The target is an acetyltransferase from Paenibacillaceae.

Target sequence: MNKKIIIIGNTEYSRLIRYYIEVDTELEVIAYSVEKDYVETEYFDNIPLIALEELTKSYPVNEYDIILGVGYSKMNTIREKLYRKIKKYGYRVINYIHSTAVISSNSVIGEGNIIMENVVVAPYSTIGSGNIIWNSVNVSHNNVVGNFNSLSVGTSLSGFVEVGNNCFLGNNCTVKNHLKIANYSLIGASSYVSESTEEYQVIVPQKSIVLDRKISTDLI

Starting minibinder sequence: MRKVTADDVEEILGIDVRELAKESDVPVPEEEIENLSEEQIREILEWAFGEEIAERIMEILRREIS

Here is the predicted structure of the unmutated complex.
């Protein structure tokens, strides 16, 4: 594990990831990197911005590790593409796991994941690679989470849930036990998912009901 | 019927499309972000979720607001 880190990305999300790494770890962020066509300046966030295609010339793979600082654009496919390119160059793509996350010792986690504050990964669970798991997400026991998913703040997966690849699960959605969330599923914020999904399916939350003939002080 | 608005997207899906607009590479003038057109919304959703899912989202929104 190398101490010096290059973050893939040049967005506000990339800058946020640098903040977490620097305050929560002893790792040193040396540069950002994006594909050559997106390099418009020599610096981003006051450190060098390097074309991805030129990384190995100046940053030997045995001296630098990579963290993915790329969000969910195109259903996480941009992050997936960049991950695969970096792996082909020979770099290690490491996890960032916030120090407050609680990860069961018998769970398995791949590489290139971002796991934020107060995430729980319960026993007998598997998390693949390239996922973004935002703060307060609960990955319950016997879950399988594939690759390149985005699990937004507060999402709760019940036991024996399988999440495929390239899914987006919105804030505070809940997935009932024993379900499969198919690849490329989009689950809207606050949804309660009670049936397995089909690929590319979009789930929406139920609308709140306004009781227009009641006022709150009459009820409680 | 009526056109889809940013408020419709947030109410129906819980997706803050105005914040997505700021994050995206879709060219939206800053003064238009509060009142995104339906076509701008479609482009932003496509940037975020890809063409297939954006199309399904637009179909759902149009149905729900009709």
């Amino acid at each position: 594990m190398n101490k010096k880190i290059i973050i893939i990305g040049n967005t506000e999300y990339s800058r946020l990831i640098r903040y977490y790494i620097e305050v929560d770890t002893e790792l040193e962020v040396i540069a950002y990197s994006v594909e050559k066509d997106y390099v418009e300046t020599e610096y981003f966030d006051n450190i060098p911005l390097i074309a991805l295609e030129e990384l190995t010339k100046s940053y030997p793979v045995n001296e630098y590790d990579i963290i993915l600082g790329v969000g969910y654009s195109k259903m996480n496919t941009i992050r997936e593409k960049l991950y695969r390119k970096i792996k082909k160059y020979g770099y290690r793509v490491i996890n960032y796991i916030h120090s407050t996350a609680v990860i069961s010792s018998n769970s398995v986690i791949g590489e290139g994941n971002i796991i934020m504050e107060n995430v729980v990964v319960a026993p007998y669970s598997t998390i693949g690679s390239g996922n973004i798991i935002w703060n307060s997400v609960n990955v319950s026991h016997n879950n399988v989470v594939g690759n390149f998913n985005s699990l937004s703040v507060g999402t709760s997966l019940s036991g024996f849930v399988e999440v495929g690849n390239n899914c987006f699960l919105g804030n505070n959605c809940t997935v009932k036990n024993h379900l499969k969330i198919a690849n490329y599923s989009l689950i809207g914020a606050s949804s309660y998912v009670s049936e397995s999904t089909e690929e590319y399916q979009v789930i929406v939350p139920q609308k709140s009901i306004v009781l227009d003939r009641k006022i709150s002080t009459d009820l409680i | 019927m009526r056109k889809v608005t940013a408020d419709d997207v947030e109410e129906i899906l819980g997706i803050d499309v105005r914040e997505l607009a700021k994050e995206s590479d879709v060219p939206v003038p800053e003064e238009e972000i509060e009142n995104l057109s339906e076509e701008q919304i479609r482009e932003i959703l496509e940037w975020a979720f890809g063409e297939e899912i954006a199309e399904r989202i637009m179909e759902i929104l149009r149905r729900e607001i009709s």

All structures and binding effects described here are predicted by computation, not measured.

## Mutant 1: Arg56Leu + Ile57Val

With Arg56Leu + Ile57Val, the binder's predicted hold on the target loosens. These neighboring mutations in binder helix 4 remove a positive charge and shorten a hydrophobic side chain. Neither the starting design nor the mutant can be placed reliably on the target, so no contact explains the difference. The starting design remains the running best.

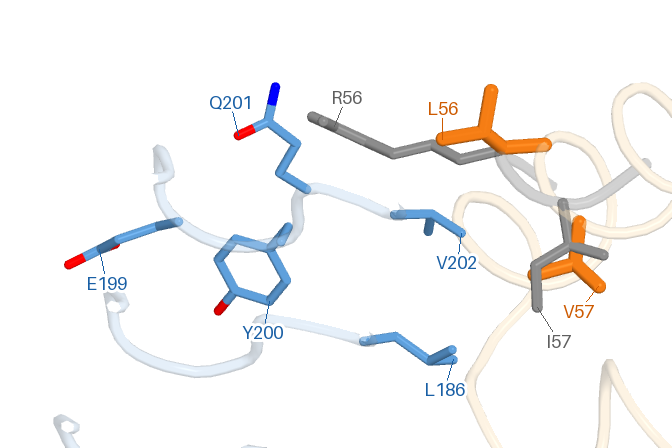
Arg56Leu + Ile57Val with target Leu186, Tyr200 and Val202, showing old side chains in gray, new ones in orange and target residues in blue. Here and below, any dashes link polar atoms that lie close in one sampled model; some don't hold up in repeat predictions, and the text doesn't count them.

## Mutant 2: Glu23Lys + Arg56Thr

Modeling suggests that, upon Glu23Lys + Arg56Thr, the binder loses affinity for the target. The first mutation reverses a charge in binder helix 2, and the second puts a short, branched polar residue in helix 4. The binding position is uncertain both before and after, leaving the cause unknown. Both mutations are dropped.

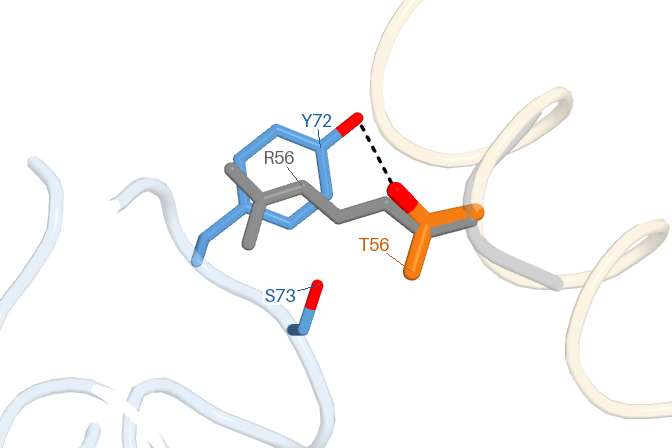
Arg56Thr with target Tyr72 and Ser73, the old binder laid onto the new pose.

## Mutant 3: Ala48Gly + Arg56Asn

The predicted outcome of Ala48Gly + Arg56Asn is a loss of binding to the target. Glycine tends to destabilize helices and may do so in binder helix 3, while asparagine gives up arginine's reach and charge. With no dependable model of either complex, these are only possibilities. The starting design stays.

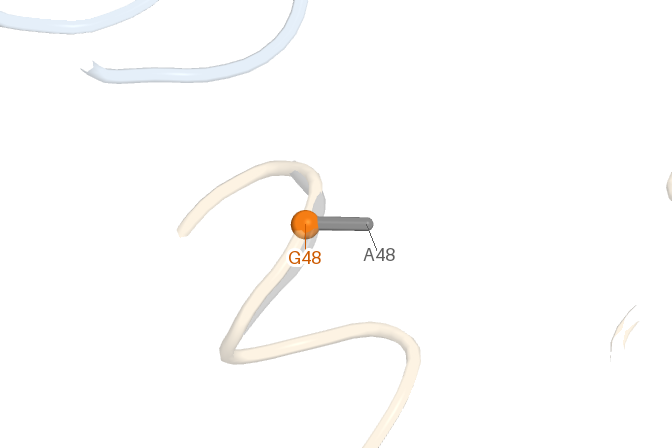
Ala48Gly, the old binder laid onto the new pose, with no target residue close enough to be drawn.

## Mutant 4: Glu52His

With Glu52His, the modeled grip on the target weakens. A flexible acidic side chain in binder helix 4 becomes a largely neutral ring. The binder still has no settled position on the target, so contacts offer no explanation, and the mutation is discarded.

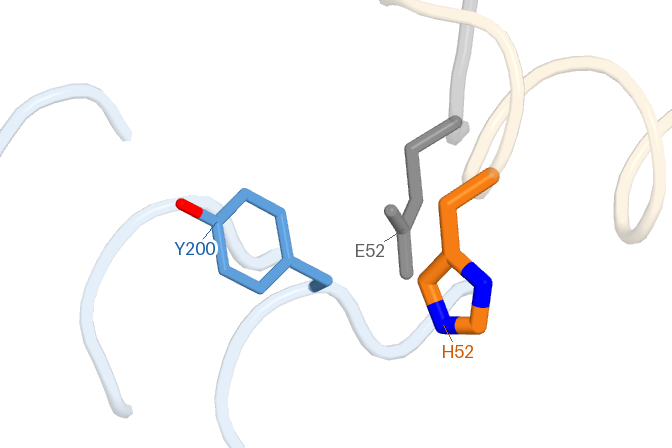
Glu52His with target Tyr200.

## Mutant 5: Glu23Asp + Glu64Thr

Modeling suggests that, upon Glu23Asp + Glu64Thr, the binder gains affinity for the target. It also takes up a well-defined position. Binder Asp23, in helix 2, forms a hydrogen bond with target Tyr72, whereas binder Thr64, in helix 4, has no consistent partner on the target. Aspartate keeps glutamate's carboxylate on a shorter, less mobile arm, which may suit that bond, although the two mutations are not separated here. This mutant becomes the running best.

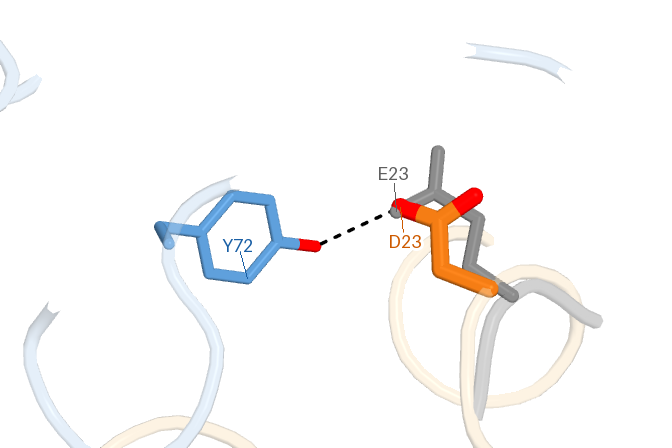
Glu23Asp with target Tyr72.

## Mutant 6: Phe49Leu

The computed outcome of Phe49Leu is a large loss of binding to the target. In the running best, Phe49 of binder helix 3 rests against a hydrophobic patch formed by target Met75, Phe168 and Leu186. With leucine, the binder can no longer be placed reliably. Leucine is also hydrophobic, so the patch probably needs the size and flat face of an aromatic ring. Phe49 stays.

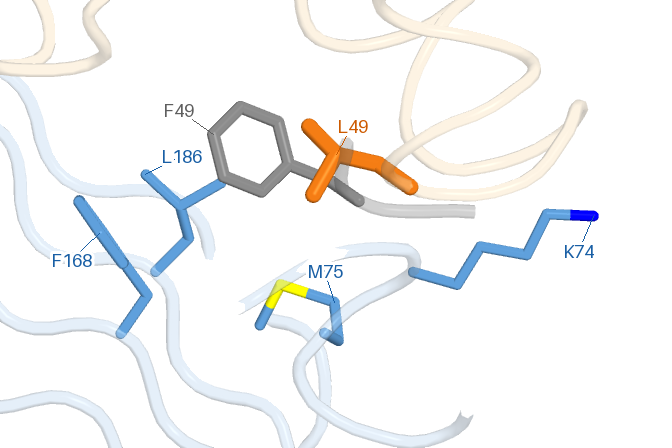
Phe49Leu with target Lys74, Met75, Phe168 and Leu186.

## Mutant 7: Glu52Ile

With Glu52Ile, the predicted hold on the target loosens sharply. Binder Glu52 lies against target Tyr200, and with isoleucine the whole arrangement becomes uncertain. A long, flexible side chain can lay its carbons along a tyrosine while keeping its charged tip in water. Isoleucine branches close to the backbone and has no polar tip, which may make it a poor fit. The mutation is dropped.

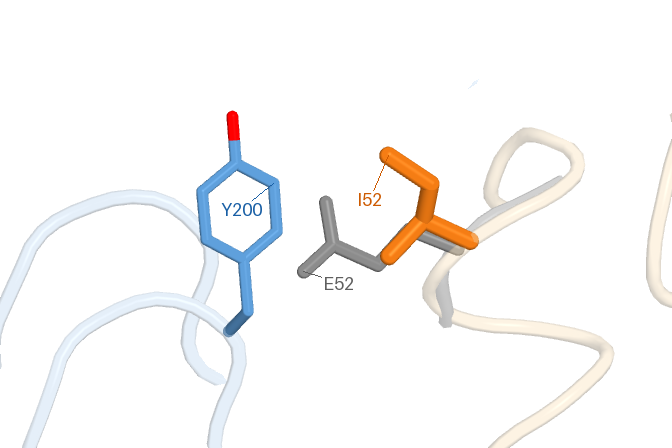
Glu52Ile with target Tyr200, the mutant laid onto the earlier design's pose.

## Mutant 8: Asp23Glu + Thr64Arg + Ile65Val

Modeling suggests that, upon Asp23Glu + Thr64Arg + Ile65Val, the binder loses affinity for the target. Its placement becomes doubtful again. Of the replaced binder residues, only Asp23 has a steady contact, its hydrogen bond to target Tyr72. Restoring the longer glutamate is therefore a plausible cause, but the changes at the end of helix 4 could also contribute. The running best is unchanged.

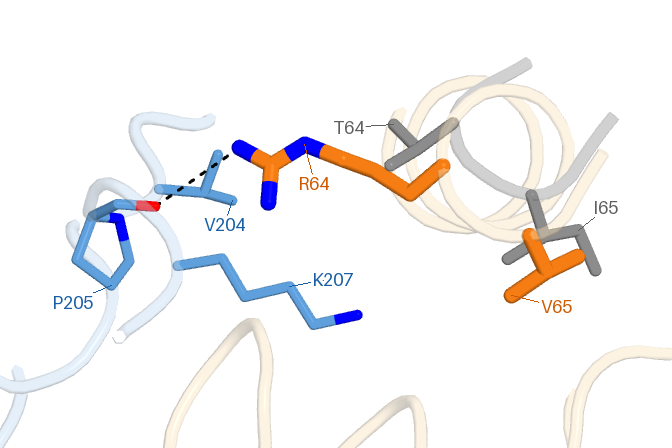
Thr64Arg + Ile65Val with target Val204, Pro205 and Lys207.

## Mutant 9: Glu46Gln + Glu52Trp

The predicted outcome of Glu46Gln + Glu52Trp is a severe loss of binding to the target. Binder Glu46, in helix 3, hydrogen bonds through its backbone to target Lys74, and binder Glu52 leans on target Tyr200. The mutant has no trustworthy binding position. Glutamine could in principle keep a backbone bond, which casts some suspicion on the bulky tryptophan, though the removal of negative charge may also matter. Neither mutation is kept.

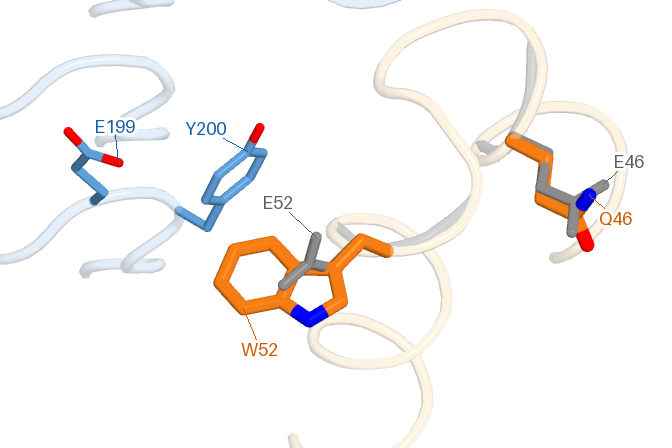
Glu46Gln + Glu52Trp with target Glu199 and Tyr200, the mutant laid onto the earlier design's pose.

## Mutant 10: Ile12Phe + Ala48Asn

With Ile12Phe + Ala48Asn, the modeled hold on the target becomes much weaker. Binder Ile12, in helix 1, only grazes target Val204 and Pro205. Binder Ala48 is more closely engaged, sitting against target Tyr72 while its backbone hydrogen bonds to the backbones of target Lys74 and Met75. So close an approach may leave little room for asparagine, but the mutant cannot be positioned with confidence and Phe12 may share the blame. Both mutations are dropped.

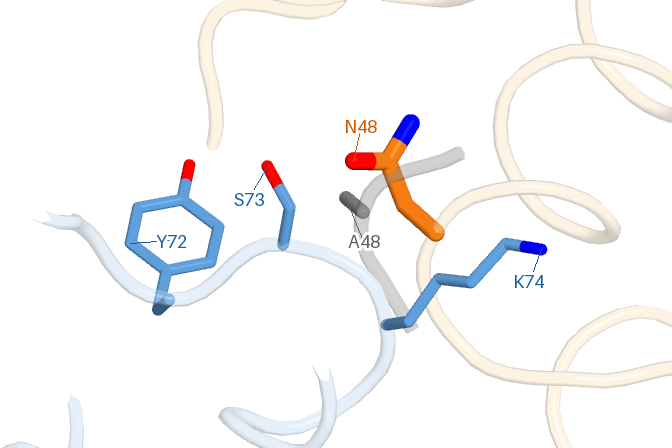
Ala48Asn with target Tyr72, Ser73 and Lys74.

## Mutant 11: Arg56Asn

Modeling suggests that, upon Arg56Asn alone, the binder loses affinity for the target. Binder Arg56 stretches along target Tyr200 and hydrogen bonds to its backbone. With asparagine, the geometry of the complex is unresolved. Asparagine can donate hydrogen bonds but probably lacks the reach to do both jobs. The earlier leucine and threonine are also shorter than arginine, although those mutants are weak evidence. Arg56 stays.

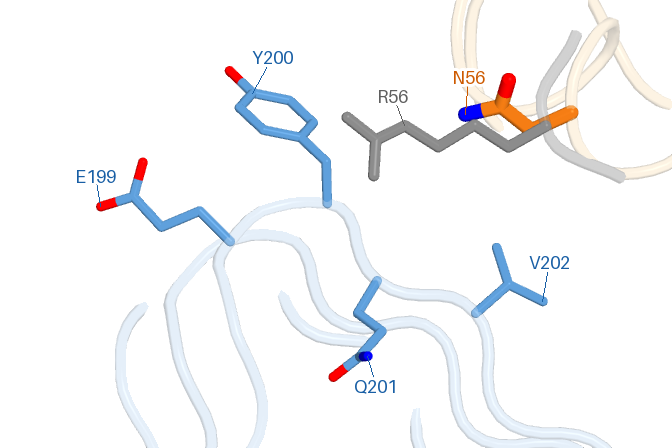
Arg56Asn with target Glu199, Tyr200, Gln201 and Val202.

## Mutant 12: Glu11Tyr + Gly50Asn

The computed outcome of Glu11Tyr + Gly50Asn is a large loss of binding to the target. Binder Glu11, in helix 1, lies against target Lys207 and forms a salt bridge with it, which neutral tyrosine cannot do. Binder Gly50 only brushes target Lys74, but its flexibility may help shape the loop between helices 3 and 4. Either change could be responsible, and the mutant's placement is too uncertain to tell. Neither is carried forward.

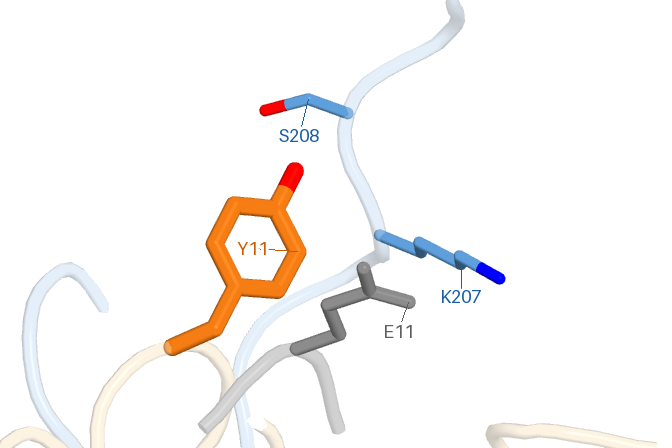
Glu11Tyr with target Lys207 and Ser208.

## Mutant 13: Glu52Lys + Ile53Leu + Ile57Thr

With Glu52Lys + Ile53Leu + Ile57Thr, the predicted hold on the target tightens greatly. All three are in binder helix 4. Lys52 lies on target Tyr200 as glutamate does, and Leu53 meets the same target residues as isoleucine: Met75, Leu186 and Tyr200. Thr57 keeps isoleucine's contact with target Val202 but not that with Leu186. Elsewhere, binder Leu13 eases away from target Val204.

These contacts do not account for the gain. Leucine favors helices more than isoleucine does and may fit the patch better, but no single mutation can be credited. All three enter the running best.

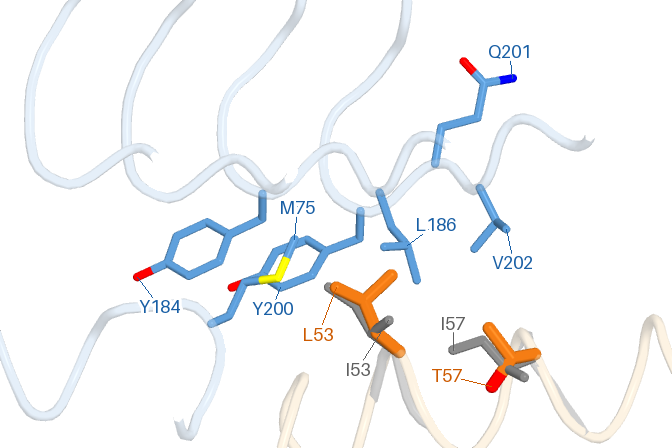
Ile53Leu + Ile57Thr with target Met75, Leu186, Tyr200 and Val202.

## Mutant 14: Glu11Tyr + Leu13Thr + Phe49Tyr

Modeling suggests that, upon Glu11Tyr + Leu13Thr + Phe49Tyr, the binder loses affinity for the target. Binder Tyr11 still touches target Lys207, but the salt bridge is gone. Binder Thr13 settles against target Val204, which leucine only skims, and binder Tyr49 keeps the contacts with target Met75, Phe168 and Leu186. Binder Ile60 also reaches target Val204, while binder Thr57 leaves target Val202.

The missing salt bridge may be costly, as may new hydroxyl groups beside hydrophobic surfaces, but these effects cannot be separated. The running best stands.

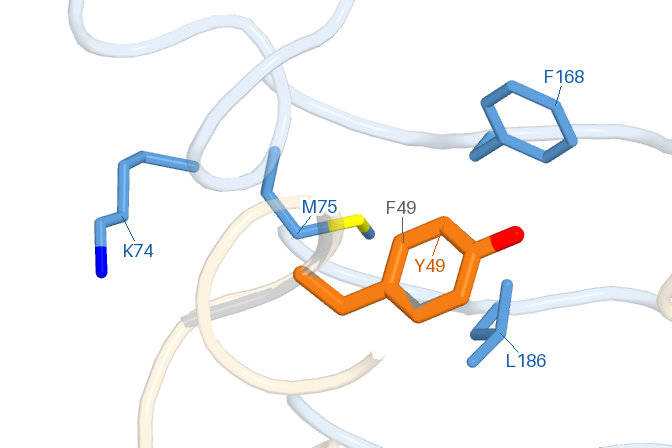
Phe49Tyr with target Lys74, Met75, Phe168 and Leu186.

## Mutant 15: Leu13Ala + Lys52Ser + Leu53Ile

The predicted outcome of Leu13Ala + Lys52Ser + Leu53Ile is a steep loss of binding to the target. No reliable binding position remains. Alanine shrinks a binder side chain that lightly touches the target around Ala189 and Val204. Serine is probably too short to cover target Tyr200 as lysine does, and isoleucine undoes the earlier change facing target Met75 and Leu186. Any of these could contribute, and all are discarded.

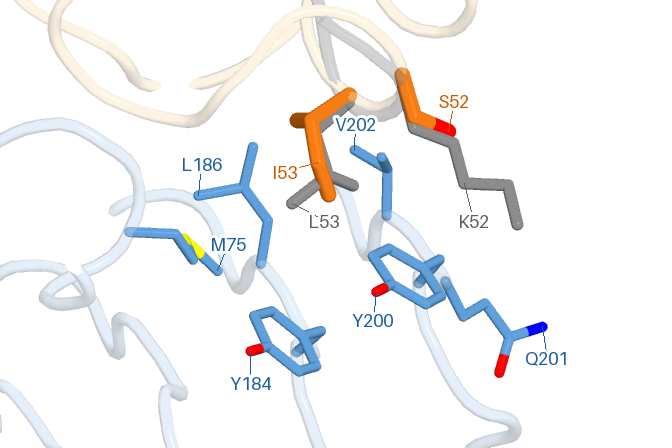
Lys52Ser + Leu53Ile with target Met75, Leu186 and Tyr200, the mutant laid onto the earlier design's pose.

## Mutant 16: Leu13Val

With Leu13Val, the modeled grip on the target tightens. Leu13, in binder helix 1, makes only glancing contact with target Gly188, Ala189, Ile203, Val204 and Pro205, whereas valine sits firmly against Val204. The predicted gain comes even though binder Thr57 loses contact with target Val202.

A compact, branched hydrophobic side chain seems to fit here. Threonine has a similar shape and makes the same contact but is polar, and alanine is smaller, though both appear only alongside other mutations. Val13 joins the running best.

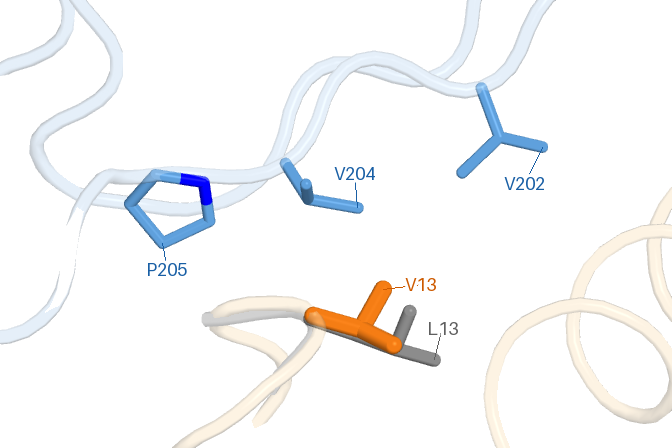
Leu13Val with target Val202, Val204 and Pro205.

## Mutant 17: Asp23Val

Modeling suggests that, upon Asp23Val, the binder loses much of its affinity for the target. Binder Asp23 both touches target Tyr72 and hydrogen bonds to it, while valine makes no lasting contact with the target. Binder Trp47 also loses its contact with that tyrosine, and binder Phe49 picks one up. The aspartate thus appears to organize the packing around target Tyr72, which a side chain unable to hydrogen bond fails to do. Asp23 stays.

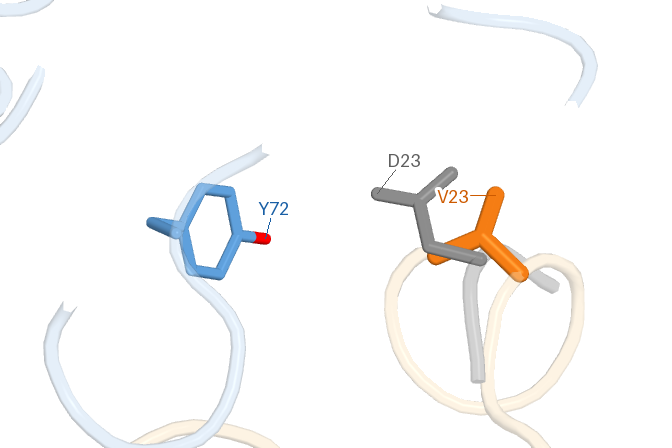
Asp23Val with target Tyr72.

## Mutant 18: Lys52Glu

The computed outcome of Lys52Glu is no real change in binding to the target. Both binder side chains lie against target Tyr200, although the mutant lacks the salt bridge between binder Glu11 and target Lys207. Length and flexibility seem to matter more at position 52 than the sign of the charge. This also hints that the gain in mutant 13 owes more to Leu53, Thr57 or both than to Lys52. The running best keeps its lysine.

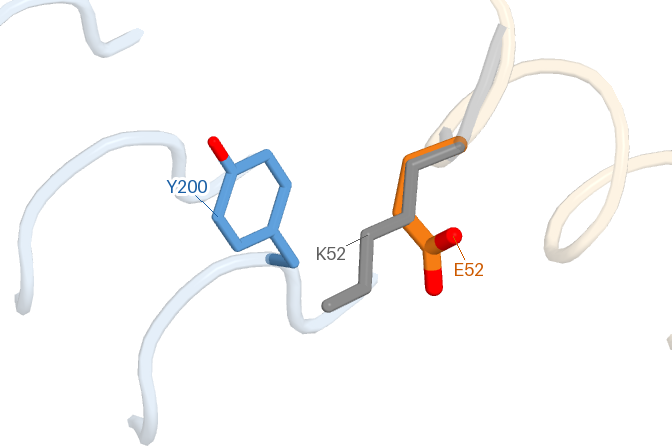
Lys52Glu with target Tyr200.

## The final design

The best design overall is mutant 16, which carries Leu13Val + Glu23Asp + Glu52Lys + Ile53Leu + Ile57Thr + Glu64Thr. It is predicted to bind far better than the starting design, with a confidently modeled interface.

Final sequence: MRKVTADDVEEIVGIDVRELAKDSDVPVPEEEIENLSEEQIREILEWAFGEKLAERTMEILRRTIS

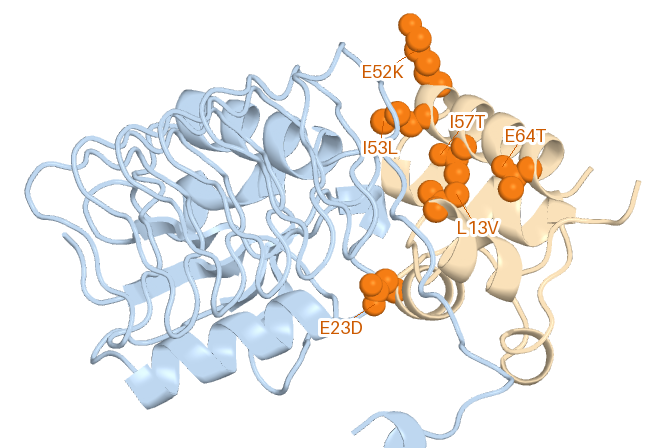
The whole final complex, with the target in pale blue, the binder in pale orange and the side chains that differ from the start as orange spheres.

## What the target wants from a binder

The site is made of target loops, and the predictions favor covering their hydrophobic residues with closely fitting side chains. Binder Phe49 and Leu53 occupy the patch around target Met75 and Leu186, with binder Ile15 alongside. Position 49 favors an aromatic ring, and leucine there is heavily penalized. Compact Val13 suits target Val204, while binder Ile60 covers target Val202.

Around target Tyr72, the predictions favor the short hydrogen bond acceptor Asp23, supported by binder Leu20, Trp47 and Ala48. Valine at position 23 is one to avoid. Binder residues 46 to 48 hydrogen bond through their backbone to target Lys74 and Met75, as binder Gly14 does to target Ala189. Keeping alanine at 48 is the cautious choice, though its replacements appear only in combinations.

At target Tyr200, the predictions favor long, flexible, charged side chains: arginine at binder position 56, and either lysine or glutamate at 52. Shorter residues at 56 fare worse, as do mutants with short, branched or ring-shaped residues at 52. Binder Glu11 pairs with target Lys207, but the evidence for needing that salt bridge is weaker, since mutant 18 loses it at no clear predicted cost.